Nanobody design against the immunity protein Imm1

The target is the immunity protein Imm1 from Actinopolymorpha.

Target sequence: MADEPERPPDRFVLAYGDGPEMAEVSNVEELDALLDRITGEARADQCPCGVHIRTEAEWDGPRMSLGIGRDFSYLTFMTWHVDGDLDPGKPTEWWCGNDRGEIPAHRGIPVQTAREAAREFVRTGDLPTNVAWADNEASP

Starting nanobody (VHH) sequence: QVQLVESGGGLVQVGGSLRLSCVVSGSRSDNYEIGWYRQAPGKRREMVADILDYVMREYAGSVKGRFTISRDNAKKTSYLQMNNVKPEDTGVYYCRLAQRTAYWGQGTQVTVSS

In silico complex, binder last:
Amino acid sequence: MADEPERPPDRFVLAYGDGPEMAEVSNVEELDALLDRITGEARADQCPCGVHIRTEAEWDGPRMSLGIGRDFSYLTFMTWHVDGDLDPGKPTEWWCGNDRGEIPAHRGIPVQTAREAAREFVRTGDLPTNVAWADNEASP
Amino acid sequence: QVQLVESGGGLVQVGGSLRLSCVVSGSRSDNYEIGWYRQAPGKRREMVADILDYVMREYAGSVKGRFTISRDNAKKTSYLQMNNVKPEDTGVYYCRLAQRTAYWGQGTQVTVSS
Repeated sequence: MADEPERPPDRFVLAYGDGPEMAEVSNVEELDALLDRITGEARADQCPCGVHIRTEAEWDGPRMSLGIGRDFSYLTFMTWHVDGDLDPGKPTEWWCGNDRGEIPAHRGIPVQTAREAAREFVRTGDLPTNVAWADNEASP
Repeated sequence: QVQLVESGGGLVQVGGSLRLSCVVSGSRSDNYEIGWYRQAPGKRREMVADILDYVMREYAGSVKGRFTISRDNAKKTSYLQMNNVKPEDTGVYYCRLAQRTAYWGQGTQVTVSS
């Protein structure tokens, strides 16, 4: 029988920018510092970007993504997303280096909400609880 | 119930181009990880290109600048555009869908001839 609760992962890998760049963070303070720097770069370059965060688990472990560099963000965790109305009501563009992606309409959420979700993920290694997650698994 | 069907493999000359397709059935979510892996004889299966989320793409260093991965959510299809192919690109190419577990296609053979 397990005699200790499962510890949260000690390290998280962020992927962002060209390449993509890879960086490790081990706590919320390192996460916030990195996200602040990415935000500054995205705004200076006028190039809003996606940031992908994963654990170093042996298997395909938990992972999330968020948007940086606009007045709103988006948020995914595995196949789940968060609905929101802060976008312009149409798909929005985000970058990772030269790669462009589109986030569907009605996925814009407050930046601070996405940042708090990322902090919780780094603290726990698990699904953030500050948002209502949705999964659009429906037949056409 | 999830099924992945690769197509588009075949013989291609060095420097040529080929486009692989992977049709996904049995899943409705469009925010899952999907990508392409390859295996040459006697080697381990390796990542070629992967769409990690709506935005992030990752490429093996050996294919960056030559291969492009894309996804058409309306058609439930992922594509791997292979340009300027080299002999080392020869192998069986597999489509992979990652959710809580990985799903794999049956593979499609790509053979680069000089």

The site on Imm1 combines strand residues, including His52, Arg63, Cys96 and Ile103, with loops around Asp18, Asp60, Thr79 and Glu137. Numbering is sequential along each chain, with no antibody scheme. All structures here are computer models, and all binding effects are predicted from them, not measured.

Each step mutates the binder and compares it with the reference, the best design so far, which changes only when a variant beats it.

1. Does serine in place of Leu52, in CDR2, make binding worse? Result: Yes, it is predicted to be worse. Leucine rests against target His52, which the small, polar serine hardly reaches. Binder Asp53 and Met56 also lose some packing, so leucine's bulk may help seat the loop.

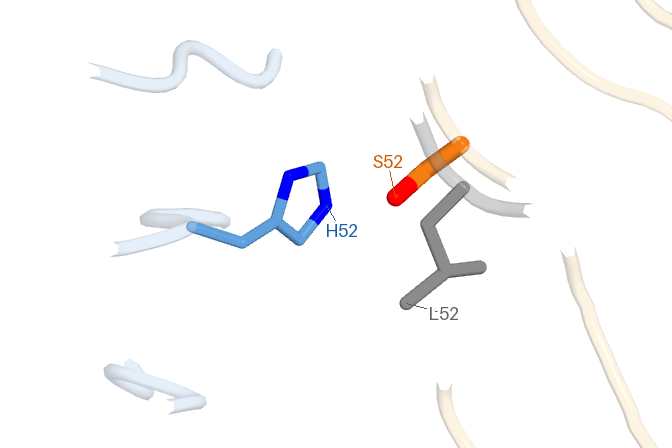
Serine in place of Leu52 beside target His52, with the old side chain gray, the new one orange and the target blue. Throughout, dashed lines are the polar contacts of just the one model drawn; the discussion ignores those that don't recur across predictions.

2. Should leucine in place of Met56, with isoleucine in place of Ala98, weaken binding? Result: No, predicted binding improves, and this becomes the reference. In CDR2, Leu56 keeps target His52 and Cys96 while trading Ala15 and Pro20 for Val51. In CDR3, Ile98 reaches target Asp60 and Met78, where alanine has no lasting contact. Better nonpolar packing at either position could explain the gain.

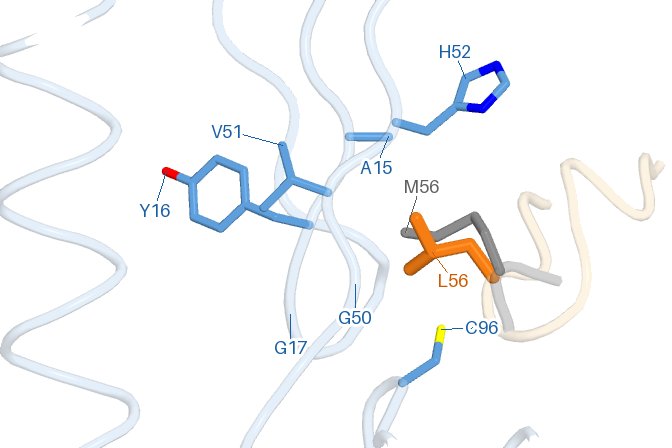
Leucine in place of Met56, near target Ala15, Val51, His52 and Cys96.

3. Is it worth putting histidine in place of Arg28 and glycine in place of both Glu58 and Arg100? Result: Probably not; predicted binding falls sharply. The variant cannot be placed reliably on Imm1. The glycines remove side chains that meet target Pro20, Met22, Arg54 and Trp80, and may loosen the loops, but the three effects cannot be separated.

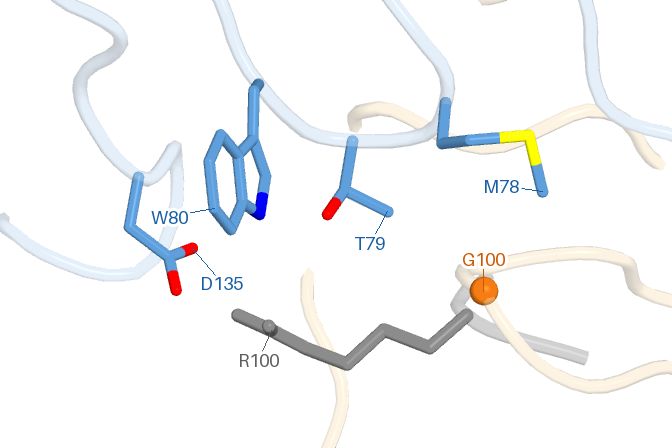
Glycine in place of Arg100, laid onto the reference's pose near target Trp80 and Asp135.

4. Does isoleucine in place of Glu58 gain or lose affinity? Result: Neither; predicted affinity is about the same. Isoleucine still lies against target Pro20 and Met22 but cannot form glutamate's salt bridge to target Arg54, suggesting that the bridge brings little net benefit.

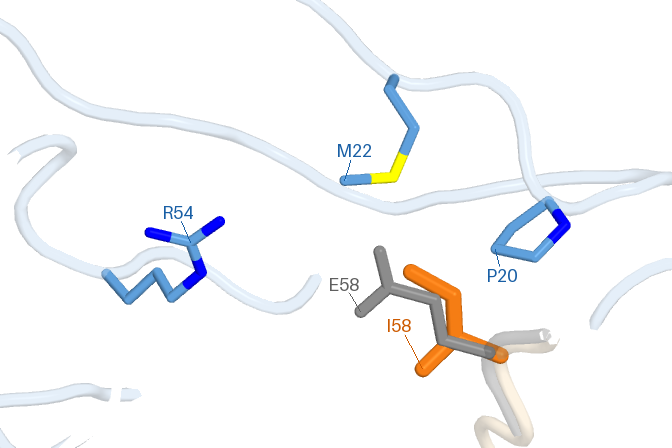
Isoleucine in place of Glu58, near target Pro20, Met22 and Arg54.

5. Is the binder worse with glutamine in place of Glu58? Result: No, it is predicted to bind better and becomes the reference. The neutral amide hydrogen-bonds to the backbone of target Gly17 and sits against Ala15 and Asp18. Target Asp18 also gains a backbone hydrogen bond with binder Tyr59 and a salt bridge with framework Lys64. Removing a negative charge plausibly lets this acidic loop settle closer.

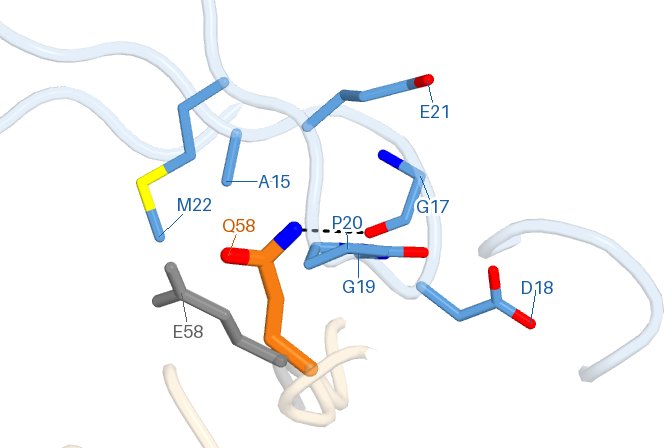
Glutamine in place of Glu58, near target Ala15, Gly17 and Asp18.

6. Should we expect weaker binding with methionine in place of Tyr54 and proline in place of Arg57? Result: Yes, the prediction is far worse. No dependable bound arrangement emerges. In the reference, Tyr54 covers target Ile103 and Pro104, while Arg57 only grazes Imm1. Proline may distort the CDR2 backbone here, though neither mutation is tested alone.

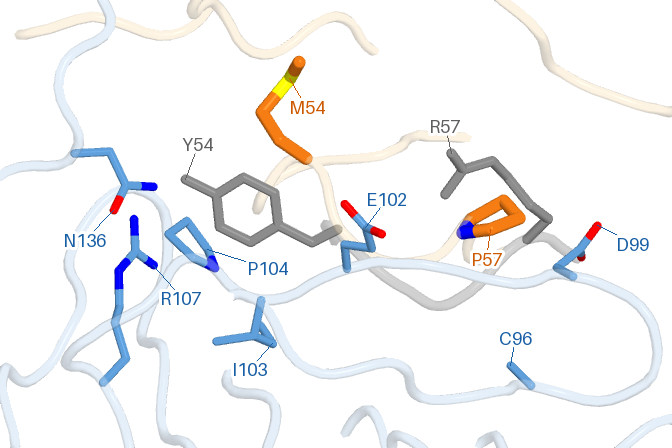
Methionine in place of Tyr54 and proline in place of Arg57, near target Cys96, Ile103 and Pro104.

7. Are alanine in place of Val55, threonine in place of Arg57 and asparagine in place of Tyr59 worthwhile? Result: Probably not; a large loss is predicted. Val55 nestles among target Tyr74, Trp94, Gly101 and Ile103, a largely hydrophobic patch that alanine would fill less well. With three mutations and no trustworthy model of the complex, the cause stays uncertain.

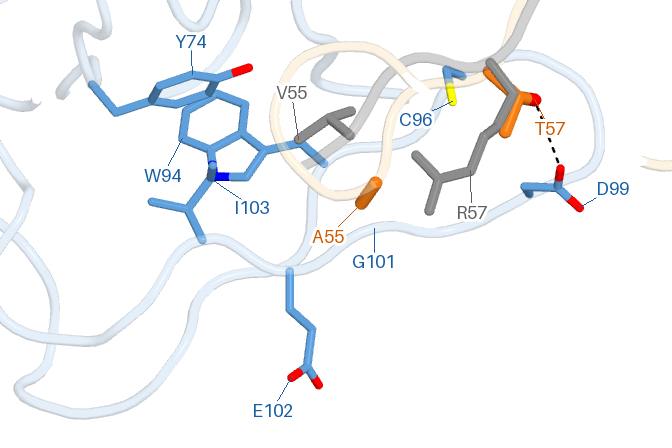
Alanine in place of Val55 and threonine in place of Arg57, near target Tyr74, Trp94 and Ile103.

8. Does affinity rise or fall with threonine in place of Tyr59? Result: Predicted affinity falls steeply. The backbone hydrogen bond to target Asp18 disappears, as do more distant contacts, including binder Tyr37 with target Trp59. Threonine has the same backbone atoms, so the tyrosine ring probably helps hold them in position.

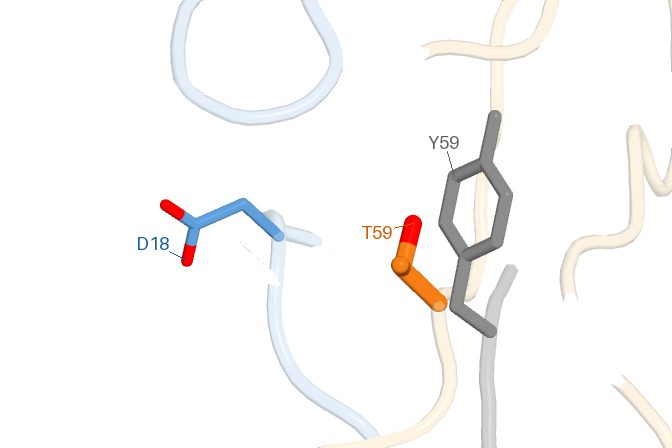
Threonine in place of Tyr59, beside target Asp18.

9. Is binding worse with serine in place of Asp30 and tyrosine in place of Gln58? Result: Yes, computed binding is worse. Position 30, in CDR1, stays at the fringe of the interface. Tyr58 spreads over the target loop, exchanging the hydrogen bond to Gly17 for bonds to the backbone of Pro20, Glu21 and Met22. These broader contacts do not explain the decline.

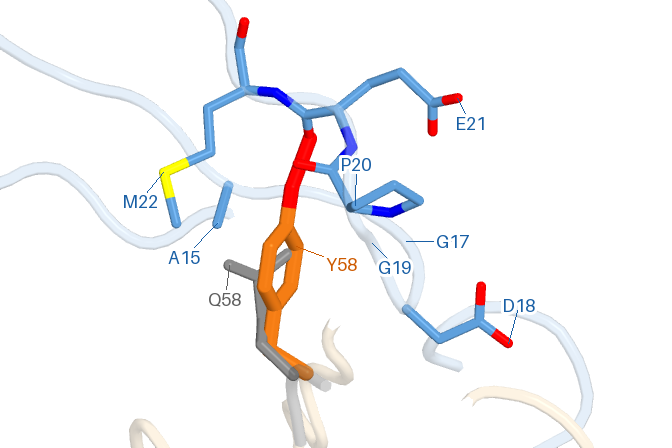
Tyrosine in place of Gln58, near target Gly17, Pro20, Glu21 and Met22.

10. Should leucine in place of Ala102 bind less well than the reference? Result: No, it is expected to bind about equally, and alanine stays. Either CDR3 residue touches target Asp60, and the extra bulk finds no new partner. Framework Arg44 and Trp104 lose their contacts with target Glu58 and Trp59 at no evident net cost.

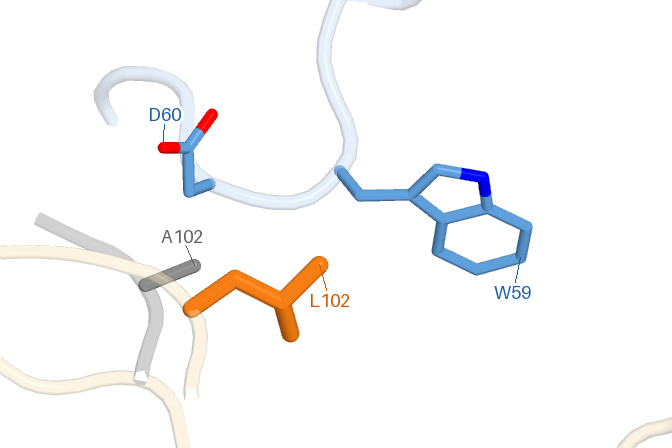
Leucine in place of Ala102, near target Trp59 and Asp60.

11. Would phenylalanine in place of Leu52, alanine in place of Leu56 and valine in place of Ile98 pay off? Result: Probably not; modelled binding is far weaker. Phe52 still meets target His52, but Ala56 gives up target Gly50, Val51 and Cys96, and Val98 leaves target Asp60 and Arg63. The binder shifts and loses its hydrogen bonds to target Gly17 and Asp18. The smaller side chains may underfill their sites, or the ring may crowd its own.

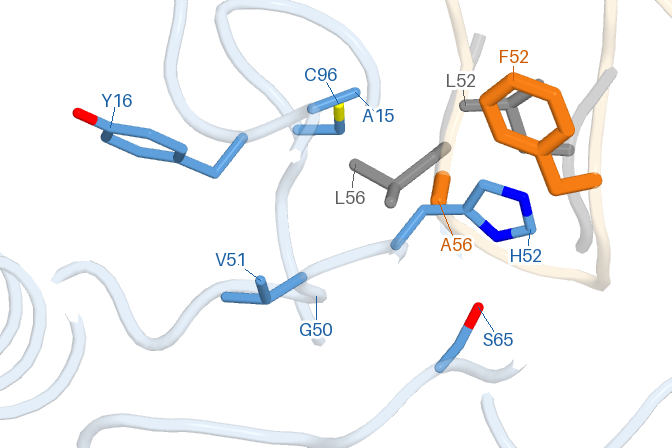
Alanine in place of Leu56 and phenylalanine in place of Leu52, near target Val51, His52 and Cys96.

12. Is affinity gained or lost with isoleucine in place of Ser29, tyrosine in place of Asp53 and threonine in place of Arg57? Result: A large loss is predicted. The variant finds no convincing fit. In the reference, Ser29 touches target Thr79 and Asp53 hydrogen-bonds to target Ser65. Bulkier replacements may not suit these polar contacts, although no single mutation can be blamed.

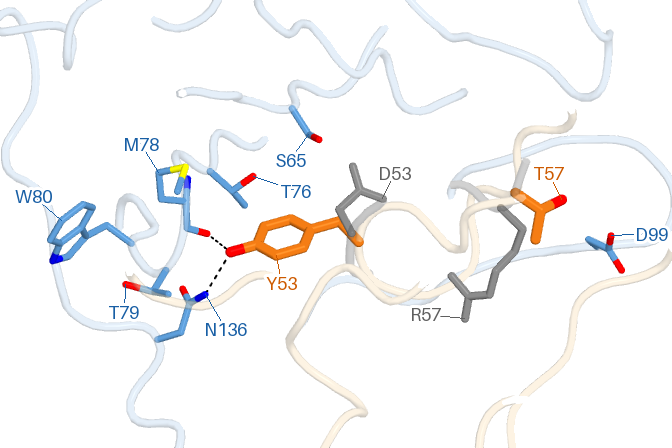
Tyrosine in place of Asp53 and threonine in place of Arg57, near target Ser65, Thr79 and Asp99.

13. Does binding worsen with threonine in place of Arg28, proline in place of Tyr54 and leucine in place of Gln99? Result: No, it is predicted to improve, and all three enter the reference. Thr28 keeps the backbone hydrogen bond to target Ala138 and adds packing there. Pro54 retains target Ile103 but not Pro104, Leu99 stays on target Thr79, and binder Arg100 gains contact with target Trp80. Proline may steady the CDR2 turn, but the credit belongs to the set.

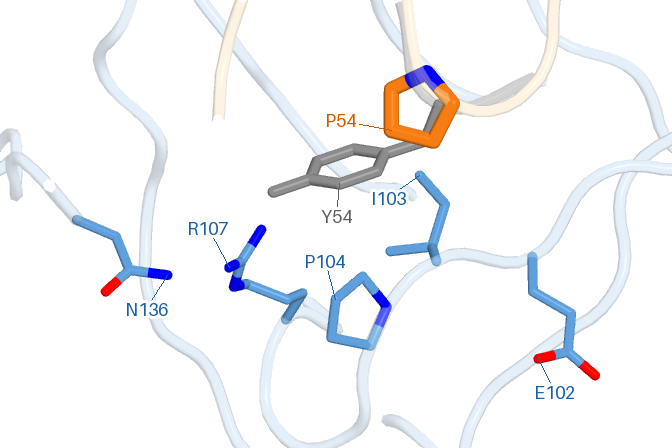
Proline in place of Tyr54, near target Ile103 and Pro104.

14. Should aspartate in place of Thr28, threonine in place of Glu33 and isoleucine in place of Leu56 weaken binding? Result: Yes, the prediction is worse than for the reference. Ile56 keeps leucine's partners, while Asp28 exchanges target Ala138 for Glu137. Short, neutral Thr33 loses the salt bridge to target Arg63 and the hydrogen bond to His52, a plausible but unisolated cause.

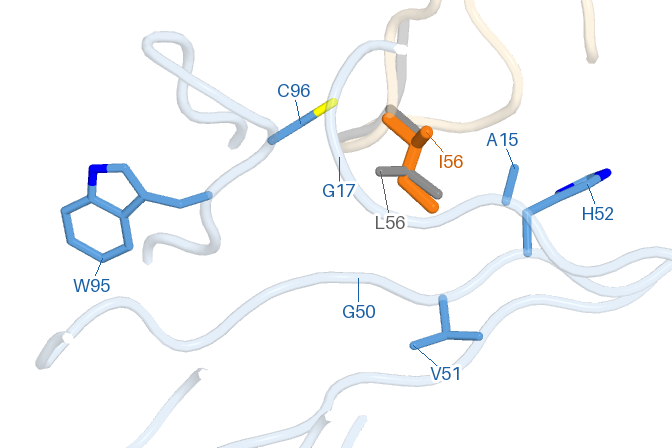
Isoleucine in place of Leu56, near target Gly50, Val51, His52 and Cys96.

15. Is glycine in place of Asp30, with phenylalanine in place of Leu56, worth having? Result: Probably not; binding is predicted to drop greatly. Asp30 only brushes target Asn136, whereas Leu56 fits against the target's strands. A rigid ring may be too large there, though the modelled complex is too uncertain to show it.

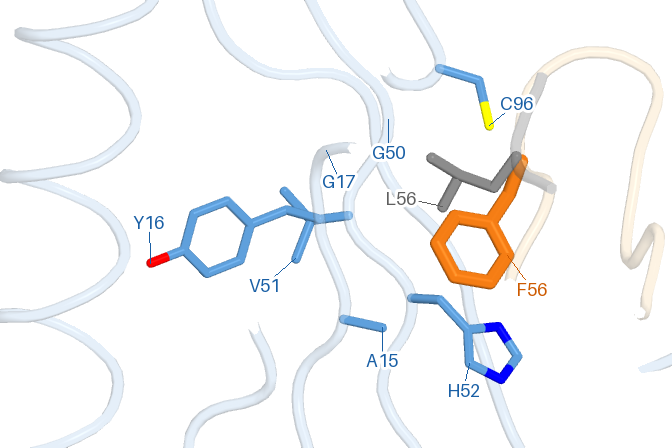
Phenylalanine in place of Leu56, near target Gly50, Val51, His52 and Cys96.

16. Do glutamate in place of Asp30, phenylalanine in place of Leu56 and lysine in place of Arg100 raise or lower affinity? Result: They greatly lower predicted affinity. The binder moves, Phe56 loses target Gly50 and Val51, and Glu30 remains peripheral. Lys100 keeps the charge but loses arginine's packing on target Trp80 and salt bridge to Asp135. Both Phe56 variants fare badly, which casts suspicion on the ring without isolating it.

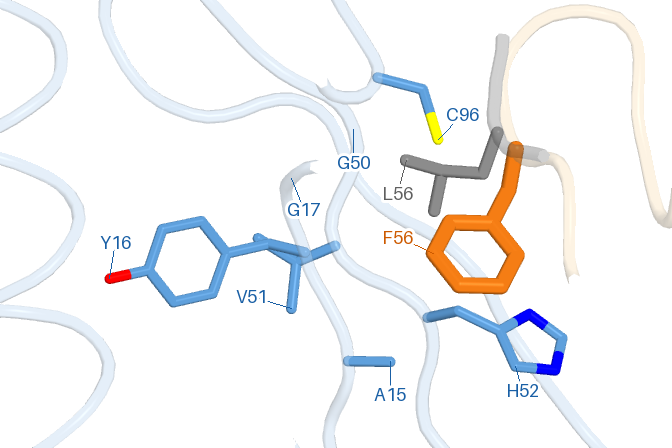
Phenylalanine in place of Leu56, near target Ala15, His52 and Cys96.

17. Is binding worse with glutamate in place of Tyr59? Result: Yes, it is predicted to be far worse. The backbone hydrogen bond to target Asp18 goes, along with the polar links from binder Gln58 and Lys64 to that loop. Charge repulsion may contribute, but neutral threonine also does badly, so losing the ring is the likelier shared cause.

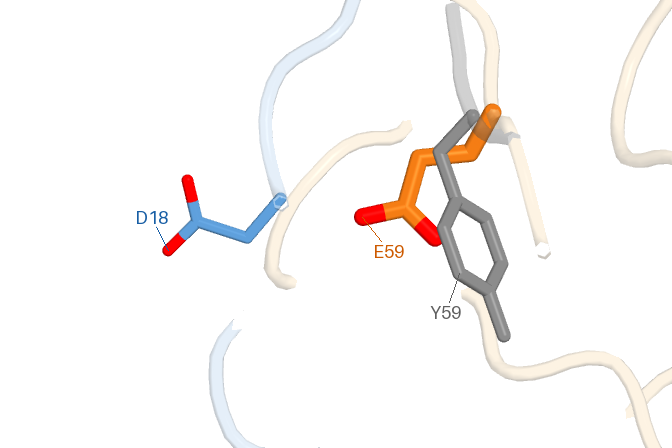
Glutamate in place of Tyr59, beside target Asp18.

The best design overall comes from step 13. It carries Thr28, Pro54, Leu56, Gln58, Ile98 and Leu99, has a confidently modelled interface, and is predicted to bind far better than the start.

Final sequence: QVQLVESGGGLVQVGGSLRLSCVVSGSTSDNYEIGWYRQAPGKRREMVADILDPVLRQYAGSVKGRFTISRDNAKKTSYLQMNNVKPEDTGVYYCRLILRTAYWGQGTQVTVSS

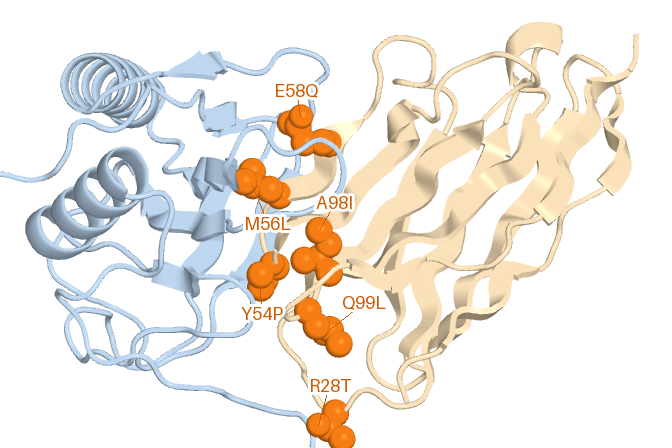
The final complex, with the target pale blue, the binder pale orange and side chains that differ from the start as orange spheres.

Against Imm1, the predictions favor a CDR2 with medium-sized aliphatic side chains on the strands: Leu52 on target His52, Val55 by target Trp94 and Ile103, and Leu56 by target Val51 and Cys96. At the target's Asp18 loop they favor neutral Gln58 and aromatic Tyr59, accompanied by positive Lys64. Single mutations support the choices at binder positions 52, 58 and 59.

The other preferences rest on combined mutations. They include acidic Glu33 facing target Arg63, a small hydrogen-bonding Asp53 at target Ser65, nonpolar Ile98 near target Asp60, Arg100 at target Trp80 and Asp135, and the binder's Thr28, Pro54 and Leu99 together. The predictions disfavor serine at binder position 52, threonine or glutamate at 59 and, less certainly, alanine or phenylalanine at 56, proline at 57 and tyrosine at 58.